The binder covers a patch of helix, strand and loop on a Bacteroidota toxin of the type II toxin-antitoxin RelE/ParE family, where aliphatic side chains lie among polar and charged ones.

Target: MAKRKIVWTNSAKLELKEILIYWTNKTKSKTYSKKLSTSFSEAVNLLSQHPKIGRTTTTDENTRISIVRNYLIFYEATETQLIILSIWDARRDENDTDFDYT

Starting nanobody: QVQLQESGGGLVQPGGSLRLSCAASGFTFEDYFMYWVRQAPEKGLEWVSTINLDGSLKYYKDSVKGRFTVSRDNAKNTLYLQMNSLKPEDAAQYYCAKSPGDVGFFGDEGLGILYRGQGTQVTVSS

In silico complex, binder last:
């Protein structure tokens, strides 16, 4: 049972907050933003137990990527911690141009 | 009691096409990333494709990009893989798979957490 302590950087906390506020305002309800928050929480819990399921980035061999719904989670795992570095919209051209030919 | 039932495999000549289907039940299909993985005889399991919940994000192993297309029909709880320009190295048992949670990945490192179906055989020979 090798579960790492989950640590959020300040930028990742802000990015998640902005995403949740965006959806609350857009939908005029907290229903979807609460569902999304739960999805992130469940996903990072799984990653804390299985940190290697995300592939490493080409720019930083210690940084890994996984996906929650339509968002990329950039994270790093040490022996004791899962560190959430940032969250990006997976549909932005800058992030996903290599995967757009569907 | 998650169930994934693949179909559509068969024998095809190099350059030919097949369309695989996977009927899903026992879970809320539209809430999960879905995957195609494959295994050739006496080789390890290999990631082929990942598709997100609504099909808006699709990821492929480099060697199949441009030849394979993953899709899903959430109203029918069905996952598809259209395989074109098939090569002998594509011959394998193909499995439909889901992750245990609402997380997605693309690559071989996460295959161990996936729930797989029984698979369907694709054979490519002249």
């Amino acid at each position: 049972m090798a579960k790492r302590k989950i640590v959020w950087t300040n930028s990742a906390k802000l990015e998640l907050k902005e995403i949740l506020i965006y959806w609350t305002n857009k939908t005029k309800s907290k229903t979807y933003s609460k569902k999304l928050s739960t999805s992130f929480s469940e996903a990072v819990n799984l990653l804390s137990q299985h940190p290697k399921i995300g592939r490493t980035t080409t720019t930083d061999e210690n940084t890994r990527i996984s996906i929650v719904r339509n968002y990329l989670i950039f994270y790093e795992a040490t022996e004791t911690q899962l560190i959430i570095l940032s969250i990006w919209d997976a549909r932005r051209d800058e992030n996903d141009t290599d995967f757009d030919y569907t | 009691q998650v169930q994934l039932q693949e179909s559509g495999g068969g024998l095809v000549q190099p350059g030919g096409s097949l369309r695989l289907s996977c009927a899903a039940s026992g879970f809320t299909f539209e809430d999960y990333f879905m995957y195609w993985v494959r295994q050739a005889p006496e080789k390890g399991l290999e990631w082929v494709s990942t598709i997100n919940l609504d099909g808006s994000l699709k990821y492929y192993k480099d060697s199949v990009k441009g030849r394979f297309t993953v899709s899903r029909d959430n109203a029918k709880n069905t996952l598809y893989l259209q395989m074109n320009s098939l090569k002998p190295e594509d011959a394998a048992q193909y499995y439909c798979a889901k992750s245990p949670g609402d997380v997605g990945f693309f690559g071989d490192e996460g295959l161990g957490i996936l729930y797989r179906g029984q698979g369907t055989q694709v054979t490519v020979s002249s």

Numbering is sequential along each chain, not by antibody convention. All structures and binding changes here are computed, and none is confirmed by measurement. Each design mutates the reference, the best nanobody so far.

## Design 1: Val103

Val103, in CDR3, rests against target Ala43 and Leu46. Does Val103 to Leu confer improved recognition of the target?

Prediction: Yes, recognition improves, and this becomes the reference. Leucine also reaches target Leu47, Ile53 and Ser66, probably filling a hydrophobic hollow more completely.

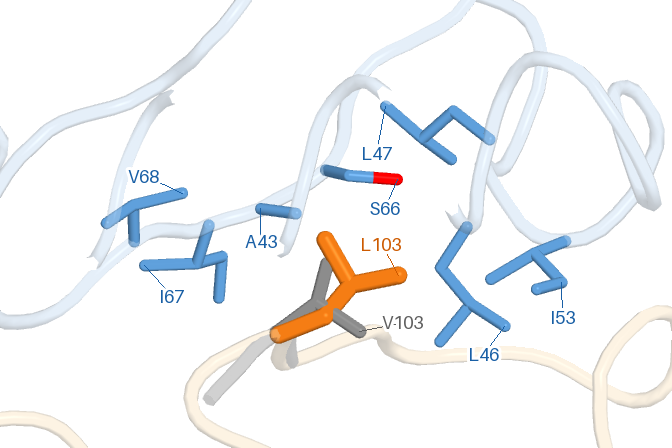
Val103 to Leu near target Ala43, Leu46 and Leu47, with the old side chain gray, the new orange and the target blue. Only one of the repeated predictions is pictured each time, with dashes for its possible hydrogen bonds; the discussion ignores those that don't recur across predictions.

## Design 2: Asp102

Asp102 hydrogen-bonds to target Ser39 and pairs with Arg69, but lies near the target's like-charged Glu42. Is Asp102 to Asn likely to gain or lose affinity?

Prediction: Likely neither; modelled affinity holds, and the reference stays. Asparagine bonds to Glu42 and still touches Ser39, so relief from repulsion may offset the lost salt bridge.

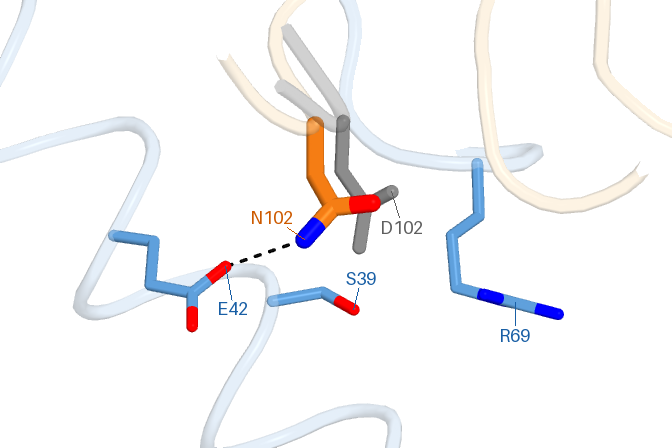
Asp102 to Asn near target Ser39, Glu42 and Arg69.

## Design 3: Ser56 and Leu103

Ser56, in CDR2, hydrogen-bonds to target Arg91, while Leu103 occupies the hollow. Does Ser56 to Thr with Leu103 to Thr help, hurt or neither?

Prediction: It hurts greatly. The binder shifts, Thr56 loses the bond, and Thr103 retains only target Ala43. Either loss could be responsible.

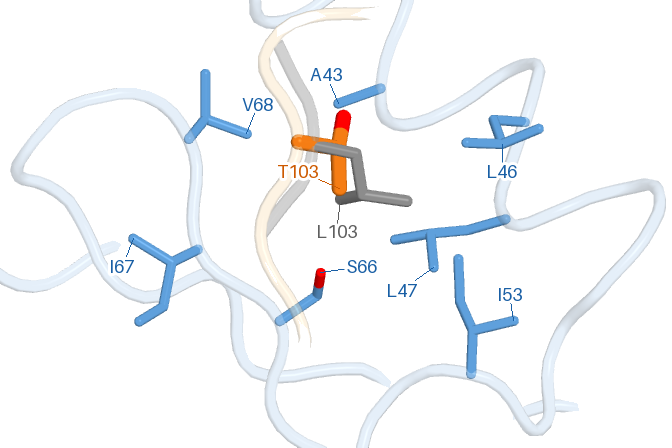
Leu103 to Thr near target Ala43, Leu46 and Ile53.

## Design 4: Asn52 and Phe106

Asn52, in CDR2, hydrogen-bonds to target Asn70; Phe106, in CDR3, lies against target Arg55, Ile67 and Tyr101. Could you say whether Asn52 to Tyr with Phe106 to Tyr is favourable?

Prediction: No, strongly unfavourable. Both tyrosines touch Ile67, but the Asn70 bond and Tyr101 contact disappear. Their effects cannot be separated.

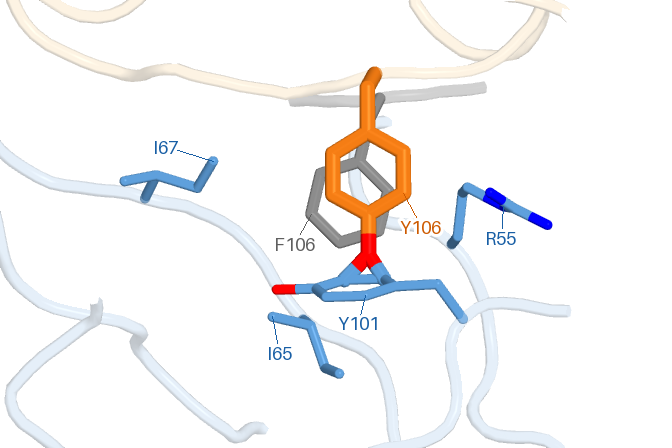
Phe106 to Tyr near target Arg55, Ile67 and Tyr101.

## Design 5: Gly110

Gly110, in CDR3, grazes target Ile53. Does Gly110 to Phe improve or worsen binding?

Prediction: It worsens computed binding. The ring settles on Ile53 while binder Ile113 loses target His50 and Ile53, suggesting competition for space.

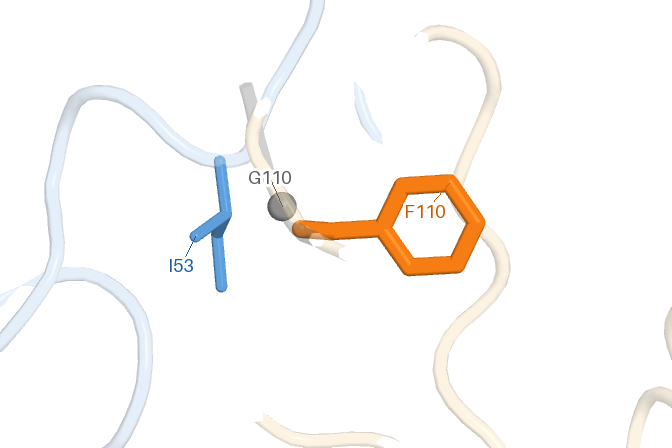
Gly110 to Phe beside target Ile53.

## Design 6: Asn52 and Asp102

Asn52 bonds to target Asn70, and Asp102 to target Ser39 and Arg69. Would you expect Asn52 to Leu with Asp102 to Ile to help engagement?

Prediction: No, it should hinder engagement severely. Leu52 hardly reaches the target, and Ile102 merely leans on Ser39. Lost polar bonds at either site may explain this.

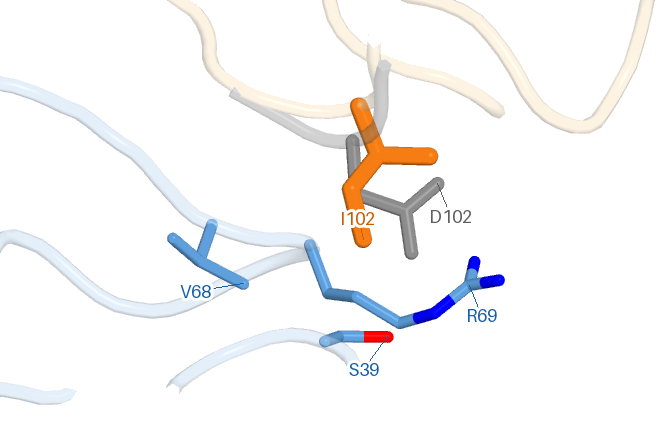
Asp102 to Ile near target Ser39, Val68 and Arg69.

## Design 7: Glu109

In the reference, CDR3's Glu109 lies against target Ile53. Does Glu109 to Gly improve recognition?

Prediction: Yes, recognition improves, and Gly109 joins Leu103 in the reference. Glycine only skims target Lys52 and Ile53, so contacts do not explain the gain; perhaps the loop settles more easily.

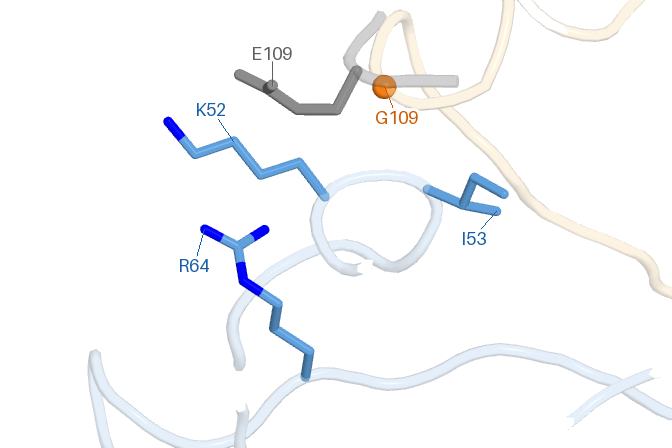
Glu109 to Gly near target Lys52, Ile53 and Arg64.

## Design 8: Pro100 and Asp102

In CDR3, Pro100 brushes target Leu46, and Asp102 bonds to target Ser39 and Arg69. Is Pro100 to Thr with Asp102 to Phe likely to gain or lose affinity?

Prediction: Likely to lose much of its modelled affinity. No reliable binding arrangement emerges. Losing proline's rigidity, adding a bulky ring, or both may unsettle the loop.

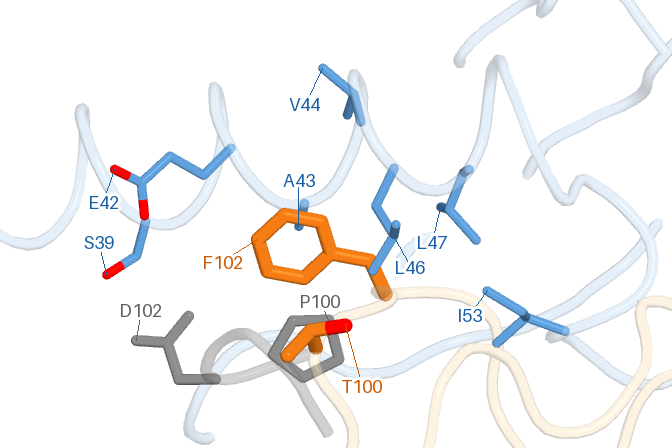
Pro100 to Thr and Asp102 to Phe, overlaid on the reference pose near target Ser39 and Leu46.

## Design 9: Gly104

Gly104, in CDR3, makes a backbone hydrogen bond with Ile67 in a target strand. Does Gly104 to Asn help, hurt or neither?

Prediction: It hurts greatly. The binder cannot be placed with confidence, leaving the cause unclear; this version of the loop may accommodate a side chain poorly.

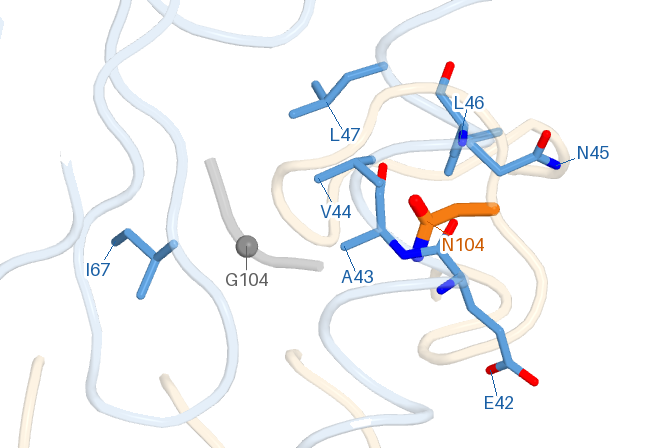
Gly104 to Asn, overlaid on the reference pose near target Leu46 and Ile67.

## Design 10: Phe33

Phe33, in CDR1, covers target Ile67 and Arg69. Could you say whether Phe33 to Leu is favourable?

Prediction: No, strongly unfavourable. The binder's position becomes uncertain. Leucine probably cannot replace the ring's broad, flat face against those side chains.

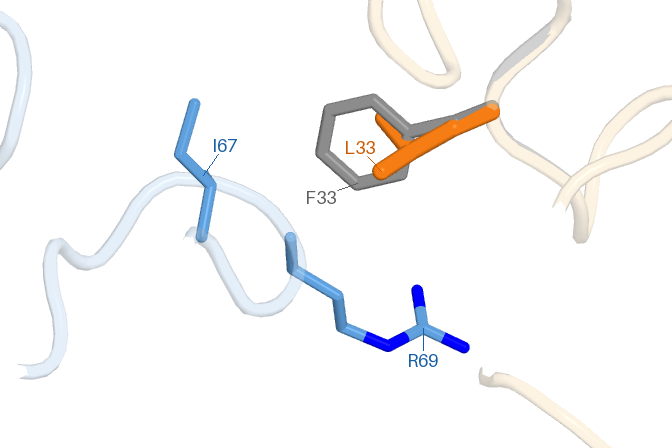
Phe33 to Leu, overlaid on the reference pose near target Ile67 and Arg69.

## Design 11: Leu57

Leu57, in CDR2, touches target Asn70 and Ala90. Does Leu57 to Asp improve or worsen binding?

Prediction: It sharply worsens computed binding. No dependable complex results, plausibly because a short carboxylate packs poorly and is costly to remove from water.

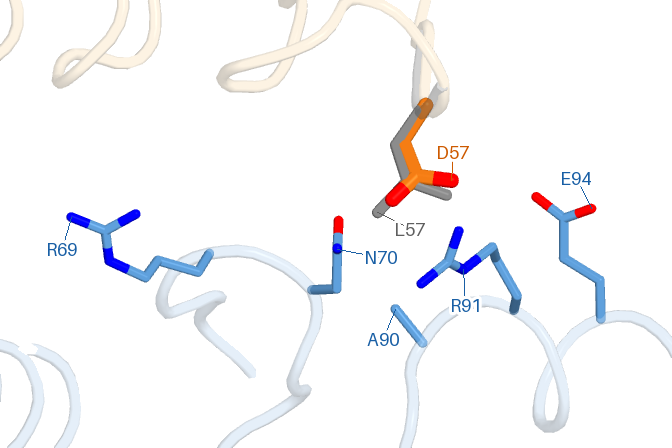
Leu57 to Asp, overlaid on the reference pose near target Asn70 and Ala90.

## Design 12: Leu103

Leu103 nestles among target Ala43, Leu46, Leu47 and Ile53. Would you expect Leu103 to Thr alone to help engagement?

Prediction: No, it should hinder engagement severely. The model finds no convincing placement. Threonine seems too short and polar for the hollow, which could also account for design 3.

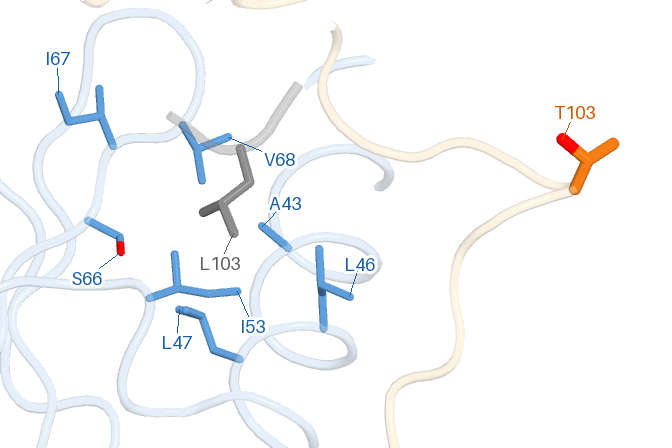
Leu103 to Thr, overlaid on the reference pose near target Ala43, Leu47 and Ile53.

## Design 13: Leu103 again

Leu103 touches those same aliphatic target residues. Does Leu103 to Glu improve recognition?

Prediction: No, recognition worsens greatly. The binding geometry is unresolved. Glutamate has the reach, but would presumably bury an unpaired charge.

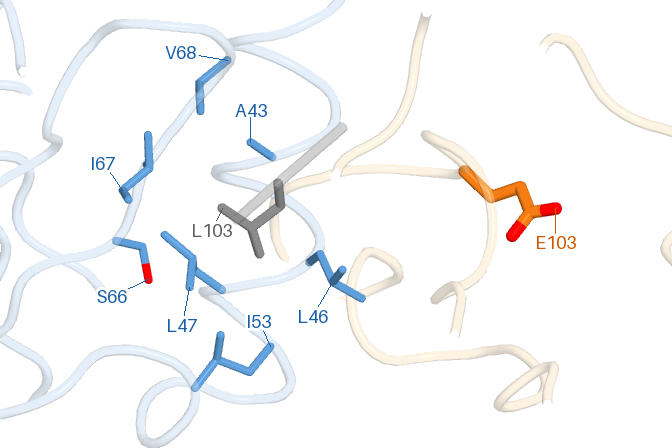
Leu103 to Glu, overlaid on the reference pose near target Leu46, Leu47 and Ile53.

## Design 14: Gly104

Gly104 pairs with the backbone of target Ile67. Is Gly104 to Arg likely to gain or lose affinity?

Prediction: Likely to lose modelled affinity. Arginine keeps the bond and lies on Ile67, but binder Phe33 loses target Ile67 and Arg69. That may outweigh new contacts elsewhere, including a backbone bond from binder Asp102 to Arg69.

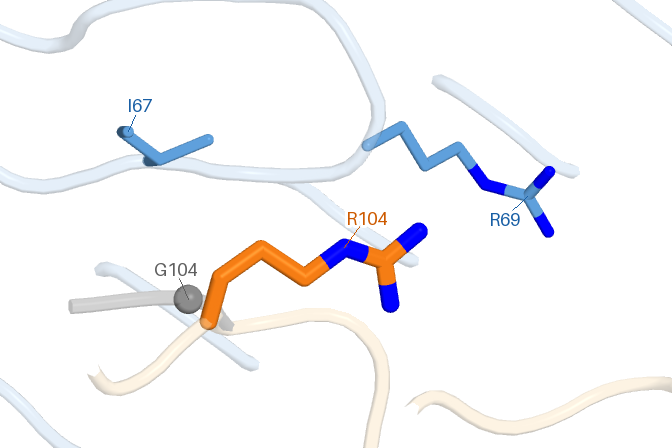
Gly104 to Arg near target Ile67 and Arg69.

## Design 15: Asp102

Asp102 bonds to target Ser39 and Arg69. Does Asp102 to Tyr help, hurt or neither?

Prediction: It is neutral, and the reference stays. Tyrosine rests against target Ser39 and Glu42, perhaps compensating for the lost polar bonds. The salt bridge appears dispensable.

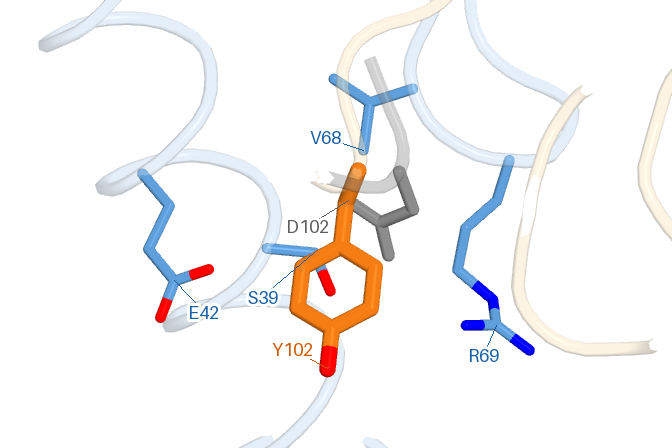
Asp102 to Tyr near target Ser39, Glu42 and Arg69.

## Design 16: Ile113

Ile113, late in CDR3, contacts target His50 and Ile53. Could you say whether Ile113 to Pro is favourable?

Prediction: No, strongly unfavourable. No trustworthy placement appears. Proline restricts the backbone and lacks an amide hydrogen, so it may distort the loop besides sacrificing packing.

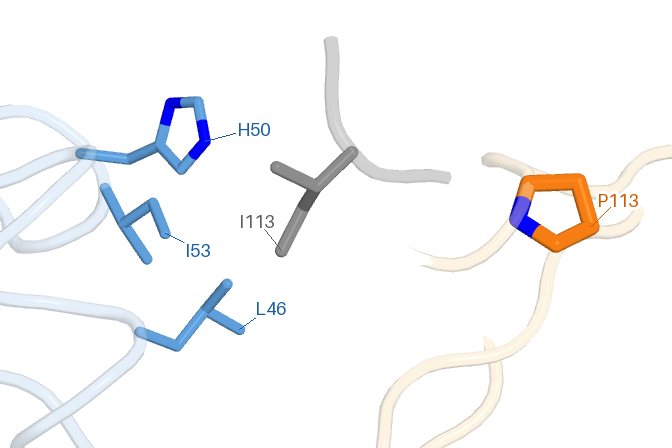
Ile113 to Pro, overlaid on the reference pose near target His50 and Ile53.

## Design 17: Asp102 and Gly104

Asp102 bonds to target Ser39 and Arg69, and Gly104 to target Ile67. Does Asp102 to Asn with Gly104 to Asn improve or worsen binding?

Prediction: It improves computed binding, and both mutations enter the reference. Asn102 hydrogen-bonds to target Ser39 and Glu42, while Asn104 keeps the backbone bond and adds packing against Ile67. Separately, the first was neutral on an earlier reference and the second very harmful, so the gain appears cooperative. Perhaps releasing Arg69 lets the loop accommodate Asn104.

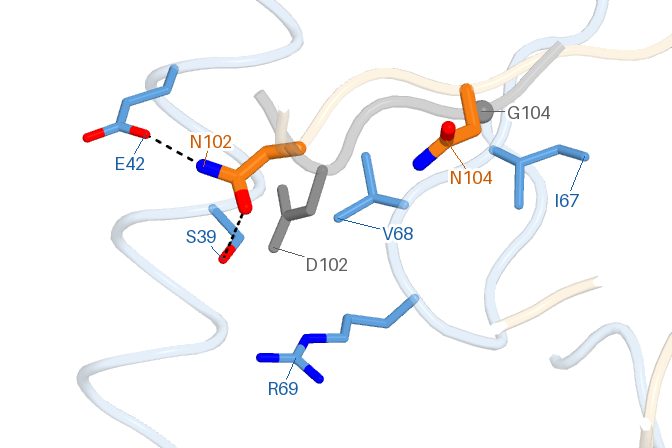
Asp102 to Asn and Gly104 to Asn near target Ser39, Glu42 and Ile67.

## What the target wants

Design 17 is best overall, predicted to be far better than the start. It carries Asp102 to Asn, Val103 to Leu, Gly104 to Asn and Glu109 to Gly.

Final nanobody: QVQLQESGGGLVQPGGSLRLSCAASGFTFEDYFMYWVRQAPEKGLEWVSTINLDGSLKYYKDSVKGRFTVSRDNAKNTLYLQMNSLKPEDAAQYYCAKSPGNLNFFGDGGLGILYRGQGTQVTVSS

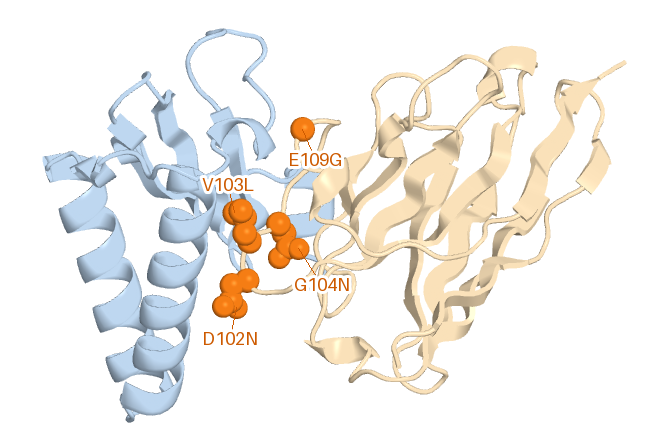
The final complex, with the target pale blue, the binder pale orange and mutated side chains as orange spheres.

The predictions favour a hydrophobic centre: binder Leu103 in the hollow, an aromatic Phe33 over target Ile67 and Arg69, Leu57 against target Ala90, and Ile113 against target Ile53. Binder position 104 bonds to the target strand's backbone, and among the designs tried, asparagine helps there only alongside Asn102. Position 102 needs no charge, and glycine is preferred to glutamate at 109.

Binder Asn52, Asp54 and Ser56 supply polar bonds to target Asn70 and Arg91, and binder Phe106 adds aromatic packing, though none was tested alone. The predictions argue against polar or charged residues at binder position 103, aspartate at 57, losing the ring at 33, arginine at 104, bulk at 110 and proline at 113.